# A minibinder against a MarR family regulator: design review

Target, a MarR family winged helix-turn-helix transcriptional regulator from Eubacteriales: MNQPGRHSPDPVSYYIGHLYRLGSMQLSKELSHFSLGYGQYLFLINLYGQDGLKHEDLTARLHVDKSTTTRAITKLYETGYVTIKPDADKRKYTIHLTEKAMQDKEKILAIGNRWEDTLAEGLSTEERDELFRLLKKISAYHYANNKNGADR

Starting design, a 66-residue minibinder: RRMTRSELLREAFQILYDIDDAAGADDPSAAEALSNPKGPFGRAVYRALSLFSEADEYDDDDDDDD

Predicted complex (target, then binder):
């Protein structure tokens, strides 16, 4: 009934913010070898999962605005990780991994995997699975309800 | 005079269509040329991305086509 995060200056958002900063610092440090930042990394991870995504698909998956997506794609193009092609279906364009991106794929994925292992190191397997399930559930709920926290 | 959002998008997509036609959709060597920002298509791809970036500065409801 009484939870420290609800009745003290120790809300759950403090931990979410702390873990985000910790992860972004660790990932940015390792990603610098590839001339990548955390923002570009998130887009790459999605493309490694499904190449040829439309601009709007990436924007929706990452819960960011369209200008954030365009800036990330531009940086990824400038560093040789992606290119763009027009979609034959209507006036849209798709983002495609380059040979450089495929050559670096295992190393880039390993950076993310090390952070995931670090994040969950003190957790049992069951706790890791439940944490992931709950975070996915929270993220999906707020995306489906059209929260405008990512607009601009 | 400044370009409208619709003019920016039209030009950006025309660039991409021209690149797609010139590269040959089924040519494996074209994929490498497309991926190199310093290659034969690099300036055109960057220009298309710059036009998309400029178009993004318009609000979604800022349609200035009369």
């Amino acid at each position: 009934m009484n939870q420290p995060g609800r009745h003290s200056p120790d809300p759950v958002s403090y931990y979410i913010g702390h873990l985000y900063r910790l992860g972004s610092m660790q990932l940015s440090k390792e990603l610098s070898h590839f001339s990548l930042g955390y923002g570009q990394y998130l887009f790459l991870i999605n493309l490694y999962g499904q190449d040829g995504l439309k601009h709007e698909d990436l924007t929706a998956r990452l819960h960011v605005d369209k200008s954030t997506t365009t800036r990330a794609i531009t940086k990824l193009y400038e560093t040789g990780y992606v290119t763009i092609k027009p979609d034959a279906d209507k006036r849209k364009y798709t983002i495609h991994l380059t040979e450089k991106a495929m050559q670096d794929k295992e190393k880039i994925l390993a950076i993310g995997n090390r952070w995931e292992d670090t994040l969950a190191e003190g957790l049992s397997t069951e706790e890791r699975d439940e944490l992931f399930r709950l975070l996915k559930k929270i993220s999906a709920y707020h995306y489906a309800n059209n929260k405008n926290g990512a607009d601009r | 005079r400044r370009m409208t959002r619709s003019e920016l998008l039209r030009e950006a997509f025309q660039i991409l269509y021209d690149i797609d036609d010139a590269a040959g959709a089924d040519d494996p060597s074209a994929a490498e040329a497309l991926s190199n920002p310093k290659g034969p298509f690099g300036r055109a791809v960057y220009r298309a991305l710059s036009l998309f970036s400029e178009a993004d500065e318009y609000d979604d409801d800022d349609d200035d086509d009369d």

The site on the target combined a helical face, running from K66 to E78, with neighboring strands that carry T83, I84, P86 and Y93, and a basic loop containing K90, R91 and K92. Binder helix 1 lay against the strands and loop, while helix 3 followed the helical face. All structures and outcomes described here are computed predictions, plausible but never checked by measurement.

Each variant was made from the best design at that point, called the parent, and compared with it. Edits were carried forward only where stated.

## The central loop and the edges of the site

The first variant made N36→F in the binder loop between helices 2 and 3, where the asparagine had grazed target Y77. Predicted affinity was greatly reduced. The variant could not be placed reliably on the target, so the cause is uncertain, but the loop may need a small polar residue to hold its shape.

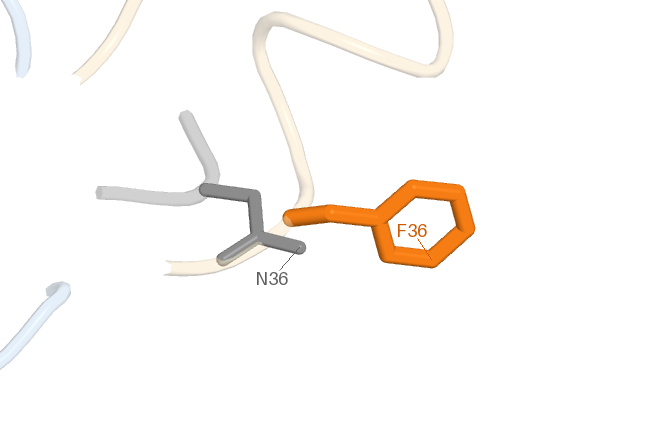
N36→F laid onto the parent's pose, with the old side chain gray and the new one orange; target residues, blue in other close-ups, are too distant to be drawn. Here and below, any dashes link polar atoms that lie close in one sampled model; a bond that most other predictions lack is treated as absent in the text.

The next combined R5→T, L34→K, S35→D and D56→L. R5 had sat near the like charge of target K66, the L34 backbone had hydrogen-bonded to target T83, and S35 had touched target T98. D56 had rested against target K66 and S67 and hydrogen-bonded to T70. The modelled complex seemed far more loosely bound, with no dependable arrangement. Losing the aspartate's polar contacts may have contributed, but the edits cannot be separated.

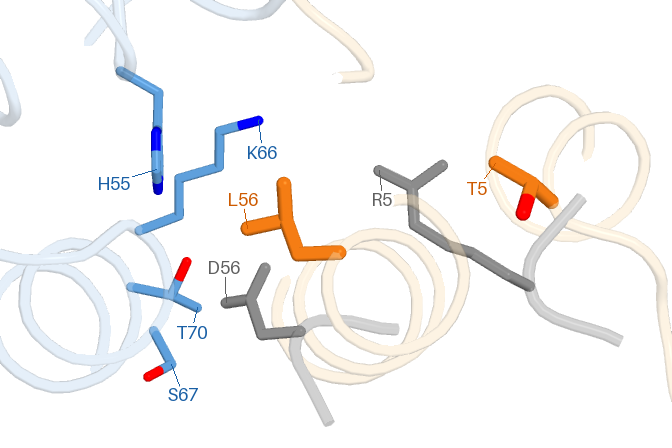
D56→L and R5→T, shown with target H55, K66, S67 and T70.

Another variant made R5→K, N36→L, D56→S and D60→Y. N36 had bordered target Y77, and the others had surrounded target K66, with D60 forming a salt bridge to it. The computed affinity trailed the parent's by a wide margin, and no clear binding geometry emerged. Removing acids beside a lysine and making position 36 hydrophobic are both possible causes.

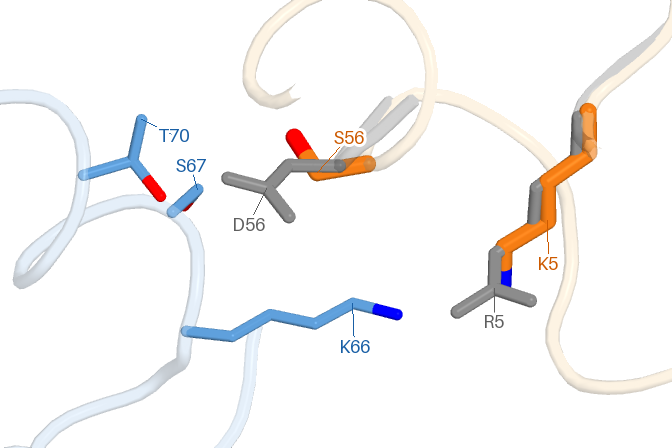
D56→S and R5→K laid onto the parent's pose, with target K66, S67 and T70.

P37→V replaced the loop proline that had leaned on target Y77. Contact with the target was expected to weaken sharply, and the valine's contacts could not be established. Proline restricts the backbone, so it probably helped set the turn into helix 3 in a way that valine could not.

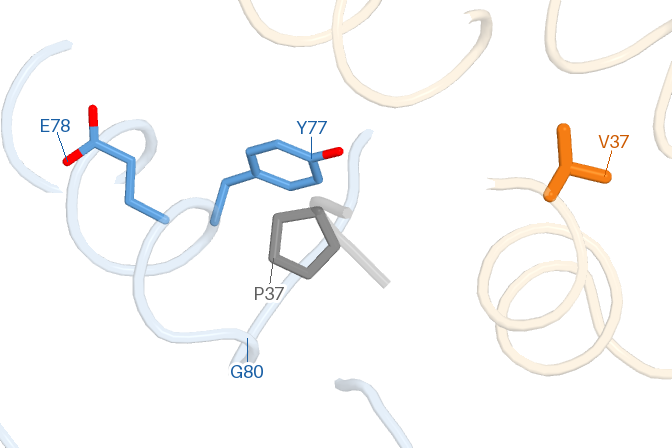
P37→V laid onto the parent's pose, with target Y77, E78 and G80.

## The strand surface around target P86 and Y93

F52→V shortened a helix 3 side chain that had packed against target Y93. The model suggested that this severely hindered recognition of the target, and it offered no trustworthy placement. Valine may be too short to reach the tyrosine, and its branching near the backbone is unfavorable in a helix.

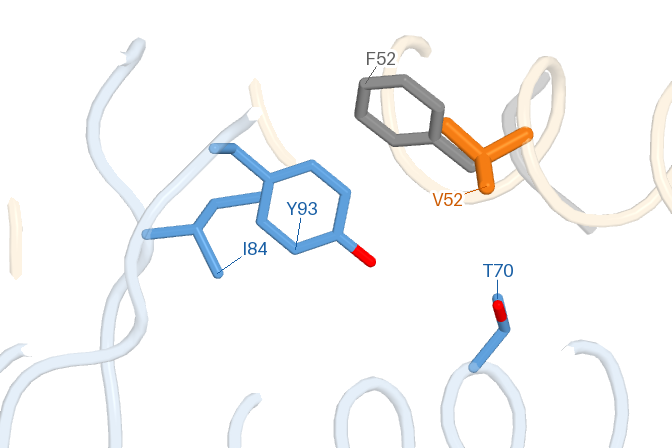
F52→V, shown with target T70, I84 and Y93.

F52→Y added a hydroxyl to the same ring beside target Y93. Predicted affinity was essentially unchanged. Y52 kept that contact while helix 1 adjusted: L9 met target R91, and F13 exchanged target K92 and Y93 for P86. The ring appeared to do the useful work, with no evident benefit from the hydroxyl.

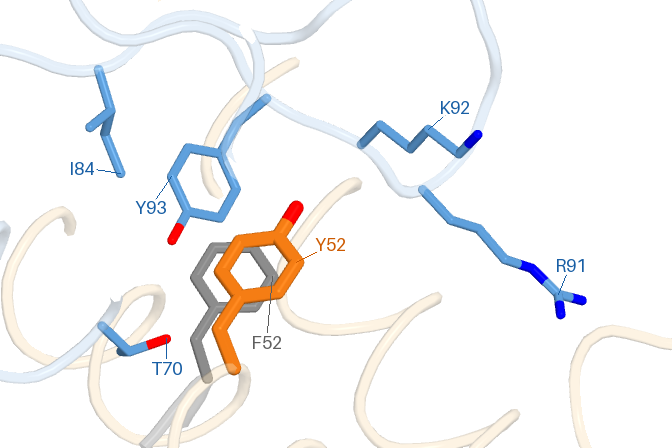
F52→Y, shown with target T70, I84, R91, K92 and Y93.

L16→F enlarged a helix 1 residue that had nestled among target I84, P86 and Y93. The modelled complex seemed much more loosely bound and had no well-defined geometry. The space that held leucine was probably too tight for a rigid aromatic ring.

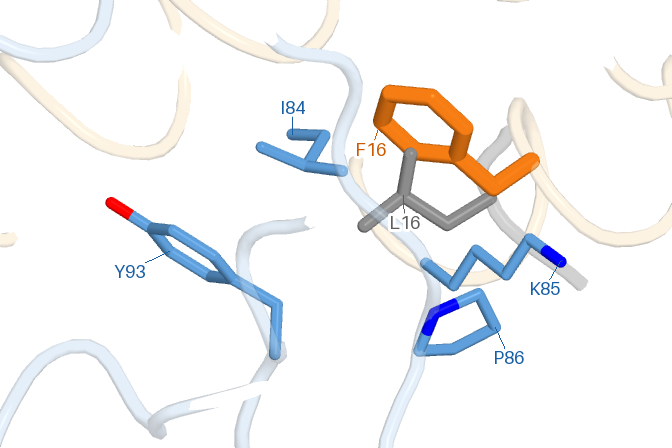
L16→F, shown with target I84, K85, P86 and Y93.

M3→R, Y17→R, F41→R and F52→L came together. M3 had made no lasting contact, Y17 had covered target P86, F41 had skimmed target Y77, and F52 had met target Y93. The expected affinity fell far below the parent's, and no contacts could be assigned with confidence. The variant lost aromatic surface and added positive charge against a partly basic site, and either could have mattered.

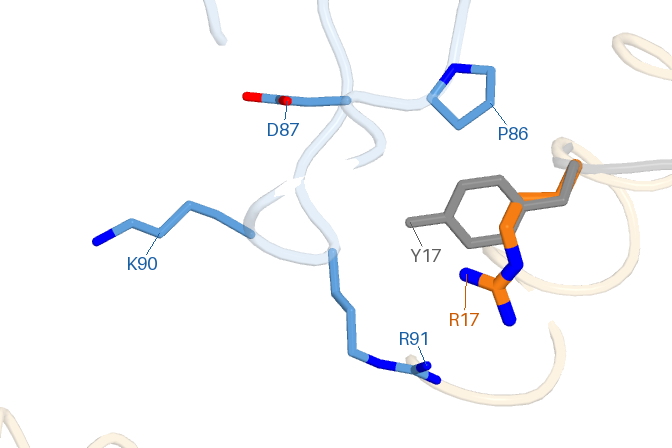
Y17→R, shown with target P86, D87, K90 and R91.

F52→I again replaced the ring that had touched target Y93. Binding was predicted to weaken, though less than with valine. I52 reached target T70 and Y93, but binder L16 lost its contact with Y93. Together, the single edits at 52 suggest that hydrophobic bulk helps and that an aromatic ring fills this space best.

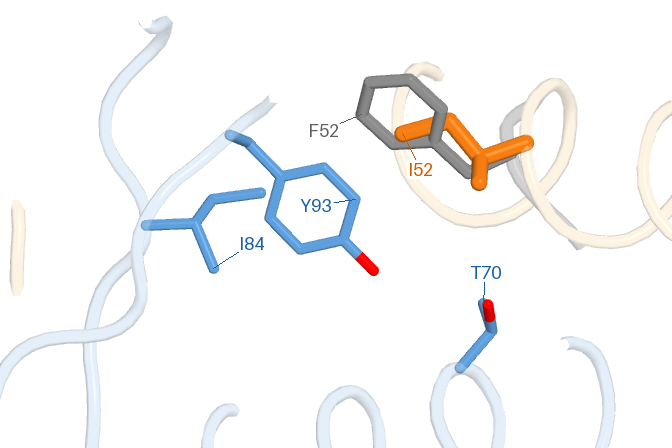
F52→I, shown with target T70, I84 and Y93.

D20→R reversed the charge of a helix 1 residue that had rested on target P86. The model suggested that this enhanced recognition, and the variant became the parent. R20 itself only brushed the proline, while binder P37 gained contact with target E78 and binder Y46 with target T74. The binder may have settled differently along the target helix, but the arginine's own contacts do not explain the gain.

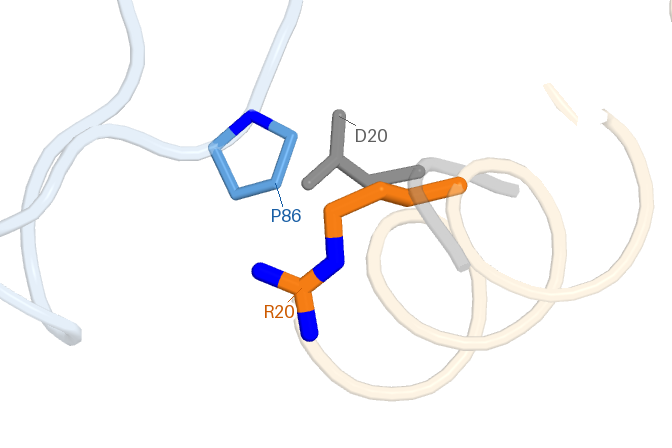
D20→R, shown with target P86.

## The helical face from target K66 to E78

The next variant combined Y46→D, L49→V, S53→L and D60→Y. Y46 had lain against target T74 and E78, and L49 against target T74, Y77 and I84. S53 had just reached target T70, and D60 had paired with target K66. Predicted affinity dropped steeply, leaving no reliable picture of the complex. An acid facing target E78 and a smaller residue at 49 are plausible causes, though neither was tested alone.

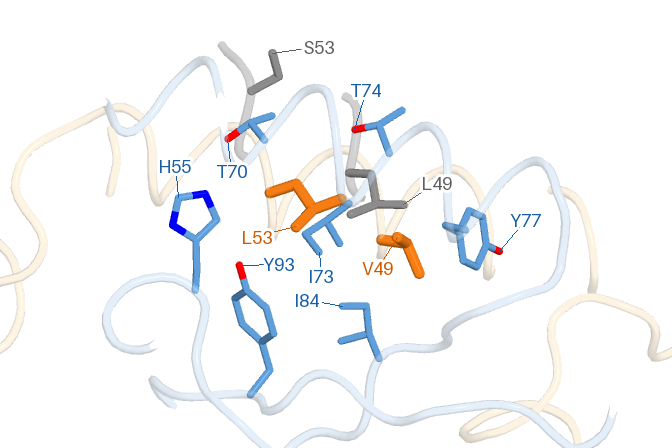
L49→V and S53→L, shown with target residues including T70, T74, Y77 and I84.

R20→F, S35→Y, G42→I and L49→Y were then made together. R20 and G42 had lightly touched target P86 and Y77, respectively, S35 had met target T98, and L49 had sat among target T74, Y77 and I84. The computed complex seemed far looser, and its arrangement was uncertain. Extra bulk at 35, 42 or 49 may have held the surfaces apart.

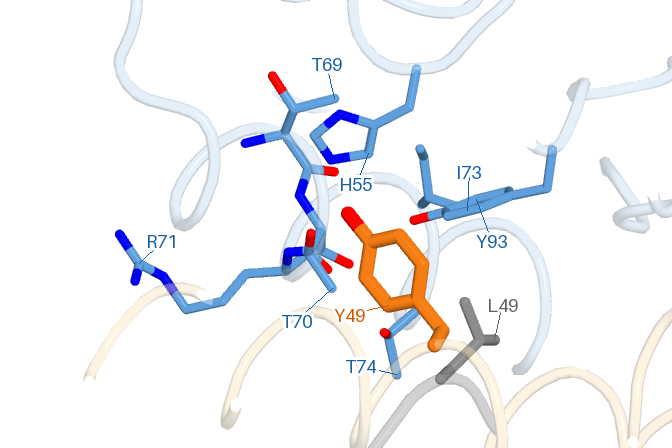
L49→Y laid onto the parent's pose, with target residues including T70, I73, T74 and Y93.

D56→S, now alone, replaced the aspartate that had touched target K66 and S67 and hydrogen-bonded to T70. Its predicted affinity trailed that of the parent. Serine stayed against target K66 and S67 but lost the hydrogen bond. Binder P37 also parted from target E78 and G80, and binder Y46 from target T74. The longer, charged aspartate probably anchored this end of helix 3 and so helped seat the rest.

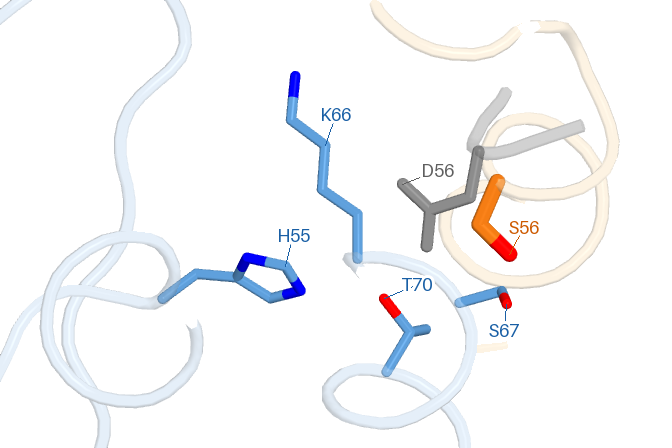
D56→S, shown with target H55, K66, S67 and T70.

S53→D put an acid where serine had made only glancing contact with target T70. Binding was expected to persist at about the same strength. D53 packed against target R71 and formed a salt bridge with it, while binder Y17 lost target K90 and binder P37 lost target G80. Those losses, or the cost of stripping water from the charges, may have offset the new pairing.

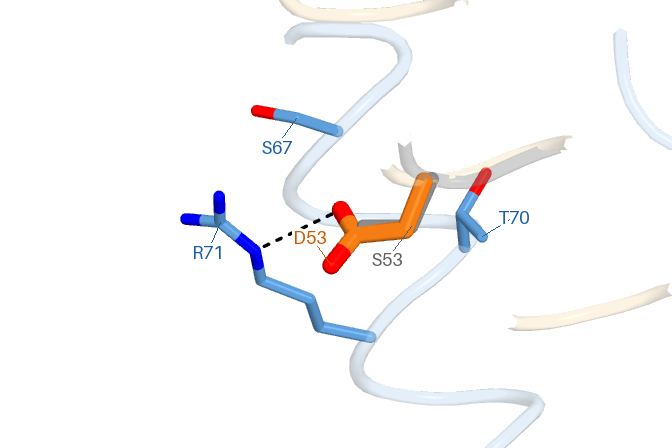
S53→D, shown with target S67, T70 and R71.

## Binder helices 2 to 4 and their partners

L34→S changed the helix 2 residue whose backbone had hydrogen-bonded to target T83. The model suggested little effect on recognition. S34 kept that bond and added a backbone bond to target Y77. Binder S35 gained target T83, and target I84 traded contact with binder V45 for F52. Because position 34 engaged through its backbone, its side chain probably mattered little.

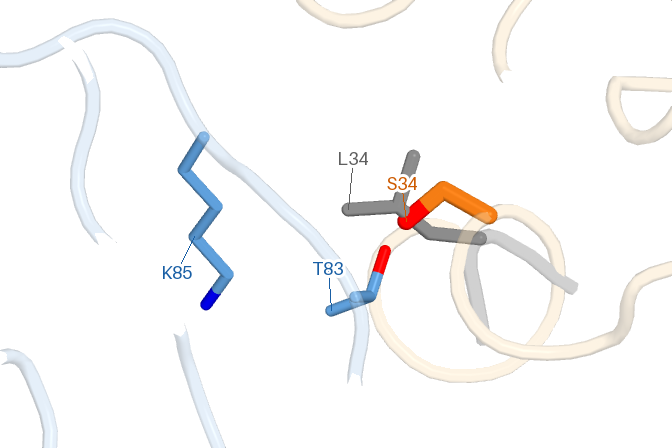
L34→S, shown with target T83 and K85.

S53→L, previously part of a combination, was tried alone at the serine bordering target T70. Predicted affinity improved, and the edit joined D20→R in the parent. L53 spread across target S67, T70 and R71. Elsewhere, binder Y17 lost target K90, and binder R10 came near the like charge of target R91. Leucine probably covered the nonpolar parts of the threonine and arginine, which served better than aspartate's salt bridge. The earlier combination's loss therefore likely involved its other edits.

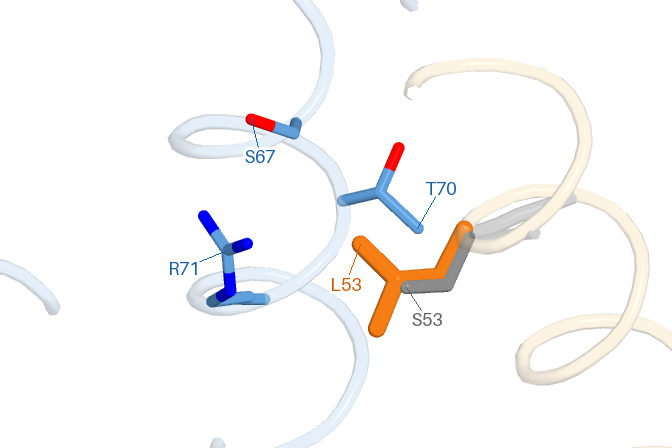
S53→L, shown with target S67, T70 and R71.

Y46→L replaced the tyrosine that had lain over target T74 and E78. The modelled complex seemed more tightly bound, and this edit was also kept. L46 packed against target Y77 and E78, the binder's L34 backbone gained a hydrogen bond to target Y77, and binder R10 no longer sat close to target R91. The more compact leucine may have let the binder fit more closely around the target tyrosine.

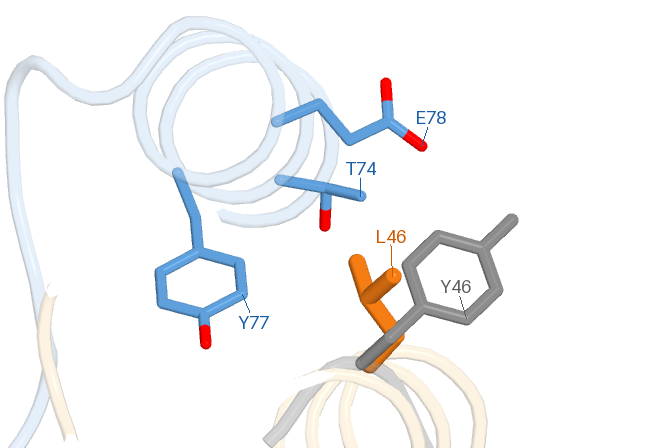
Y46→L, shown with target T74, Y77 and E78.

A30→G, S35→A, D60→E and D61→S were applied together. S35 had touched target T98, while A30, D61 and, in this parent, D60 had no persistent target contact. Binding was predicted to strengthen, and all four edits were carried forward. A35 rested on target T83, E60 restored the salt bridge to target K66, and binder P37 gained target G80. Glutamate's longer reach and alanine's fit against the strand are reasonable explanations, but no edit was isolated.

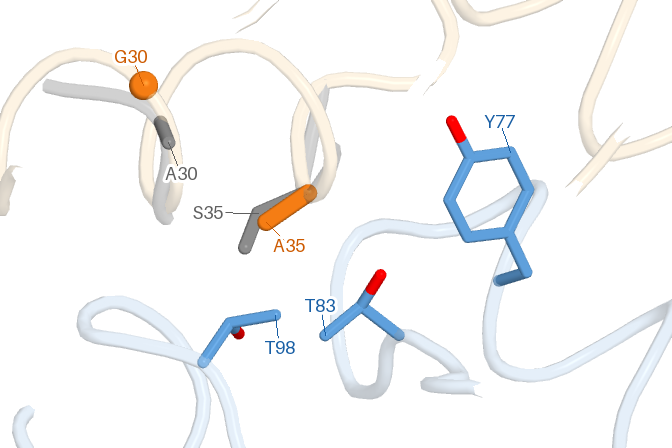
S35→A and A30→G, shown with target Y77, T83 and T98.

## The whole interface

The best design carried D20→R, A30→G, S35→A, Y46→L, S53→L, D60→E and D61→S. It was predicted to bind far better than the starting design, and its interface was modelled with confidence.

Final sequence: RRMTRSELLREAFQILYDIRDAAGADDPSGAEALANPKGPFGRAVLRALSLFLEADEYDESDDDDD

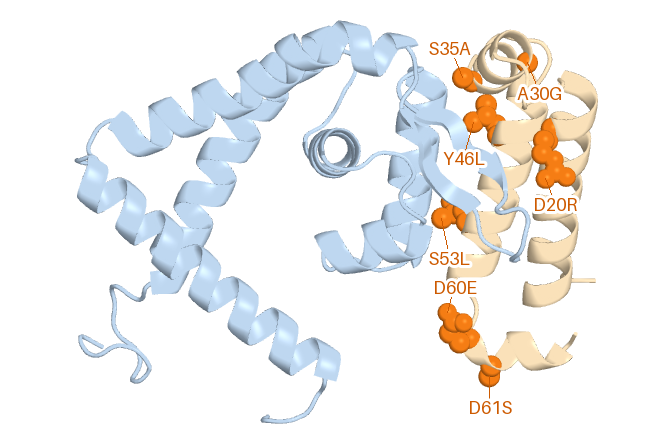
The final complex, with the target pale blue, the binder pale orange and the side chains that differ from the start as orange spheres.

The predictions favored a hydrophobic stripe along binder helix 3. V45, L46 and L49 surrounded target Y77, with V45 and L49 also reaching target I84, and L53 covered target S67, T70 and R71. Position 52 preferred an aromatic ring, phenylalanine or tyrosine, against target Y93. On helix 1, leucine suited position 16 beside target I84 and P86, and arginine outdid aspartate at 20 for unclear reasons. Binder F13 and Y17 covered the target's basic loop and P86, though neither was varied alone.

At the edges, the predictions favored acids facing the target's basic helical residues: D56 beside target K66 and hydrogen-bonded to T70, E57 paired with target R71, and E60 with target K66. Near target Y77, they favored keeping binder N36 and P37, while position 34 accepted leucine or serine. The changes to avoid were phenylalanine at 16 or 36, valine at 37, valine or isoleucine at 52, and serine at 56. Resizing L49 also looked risky, although that evidence came only from combined edits.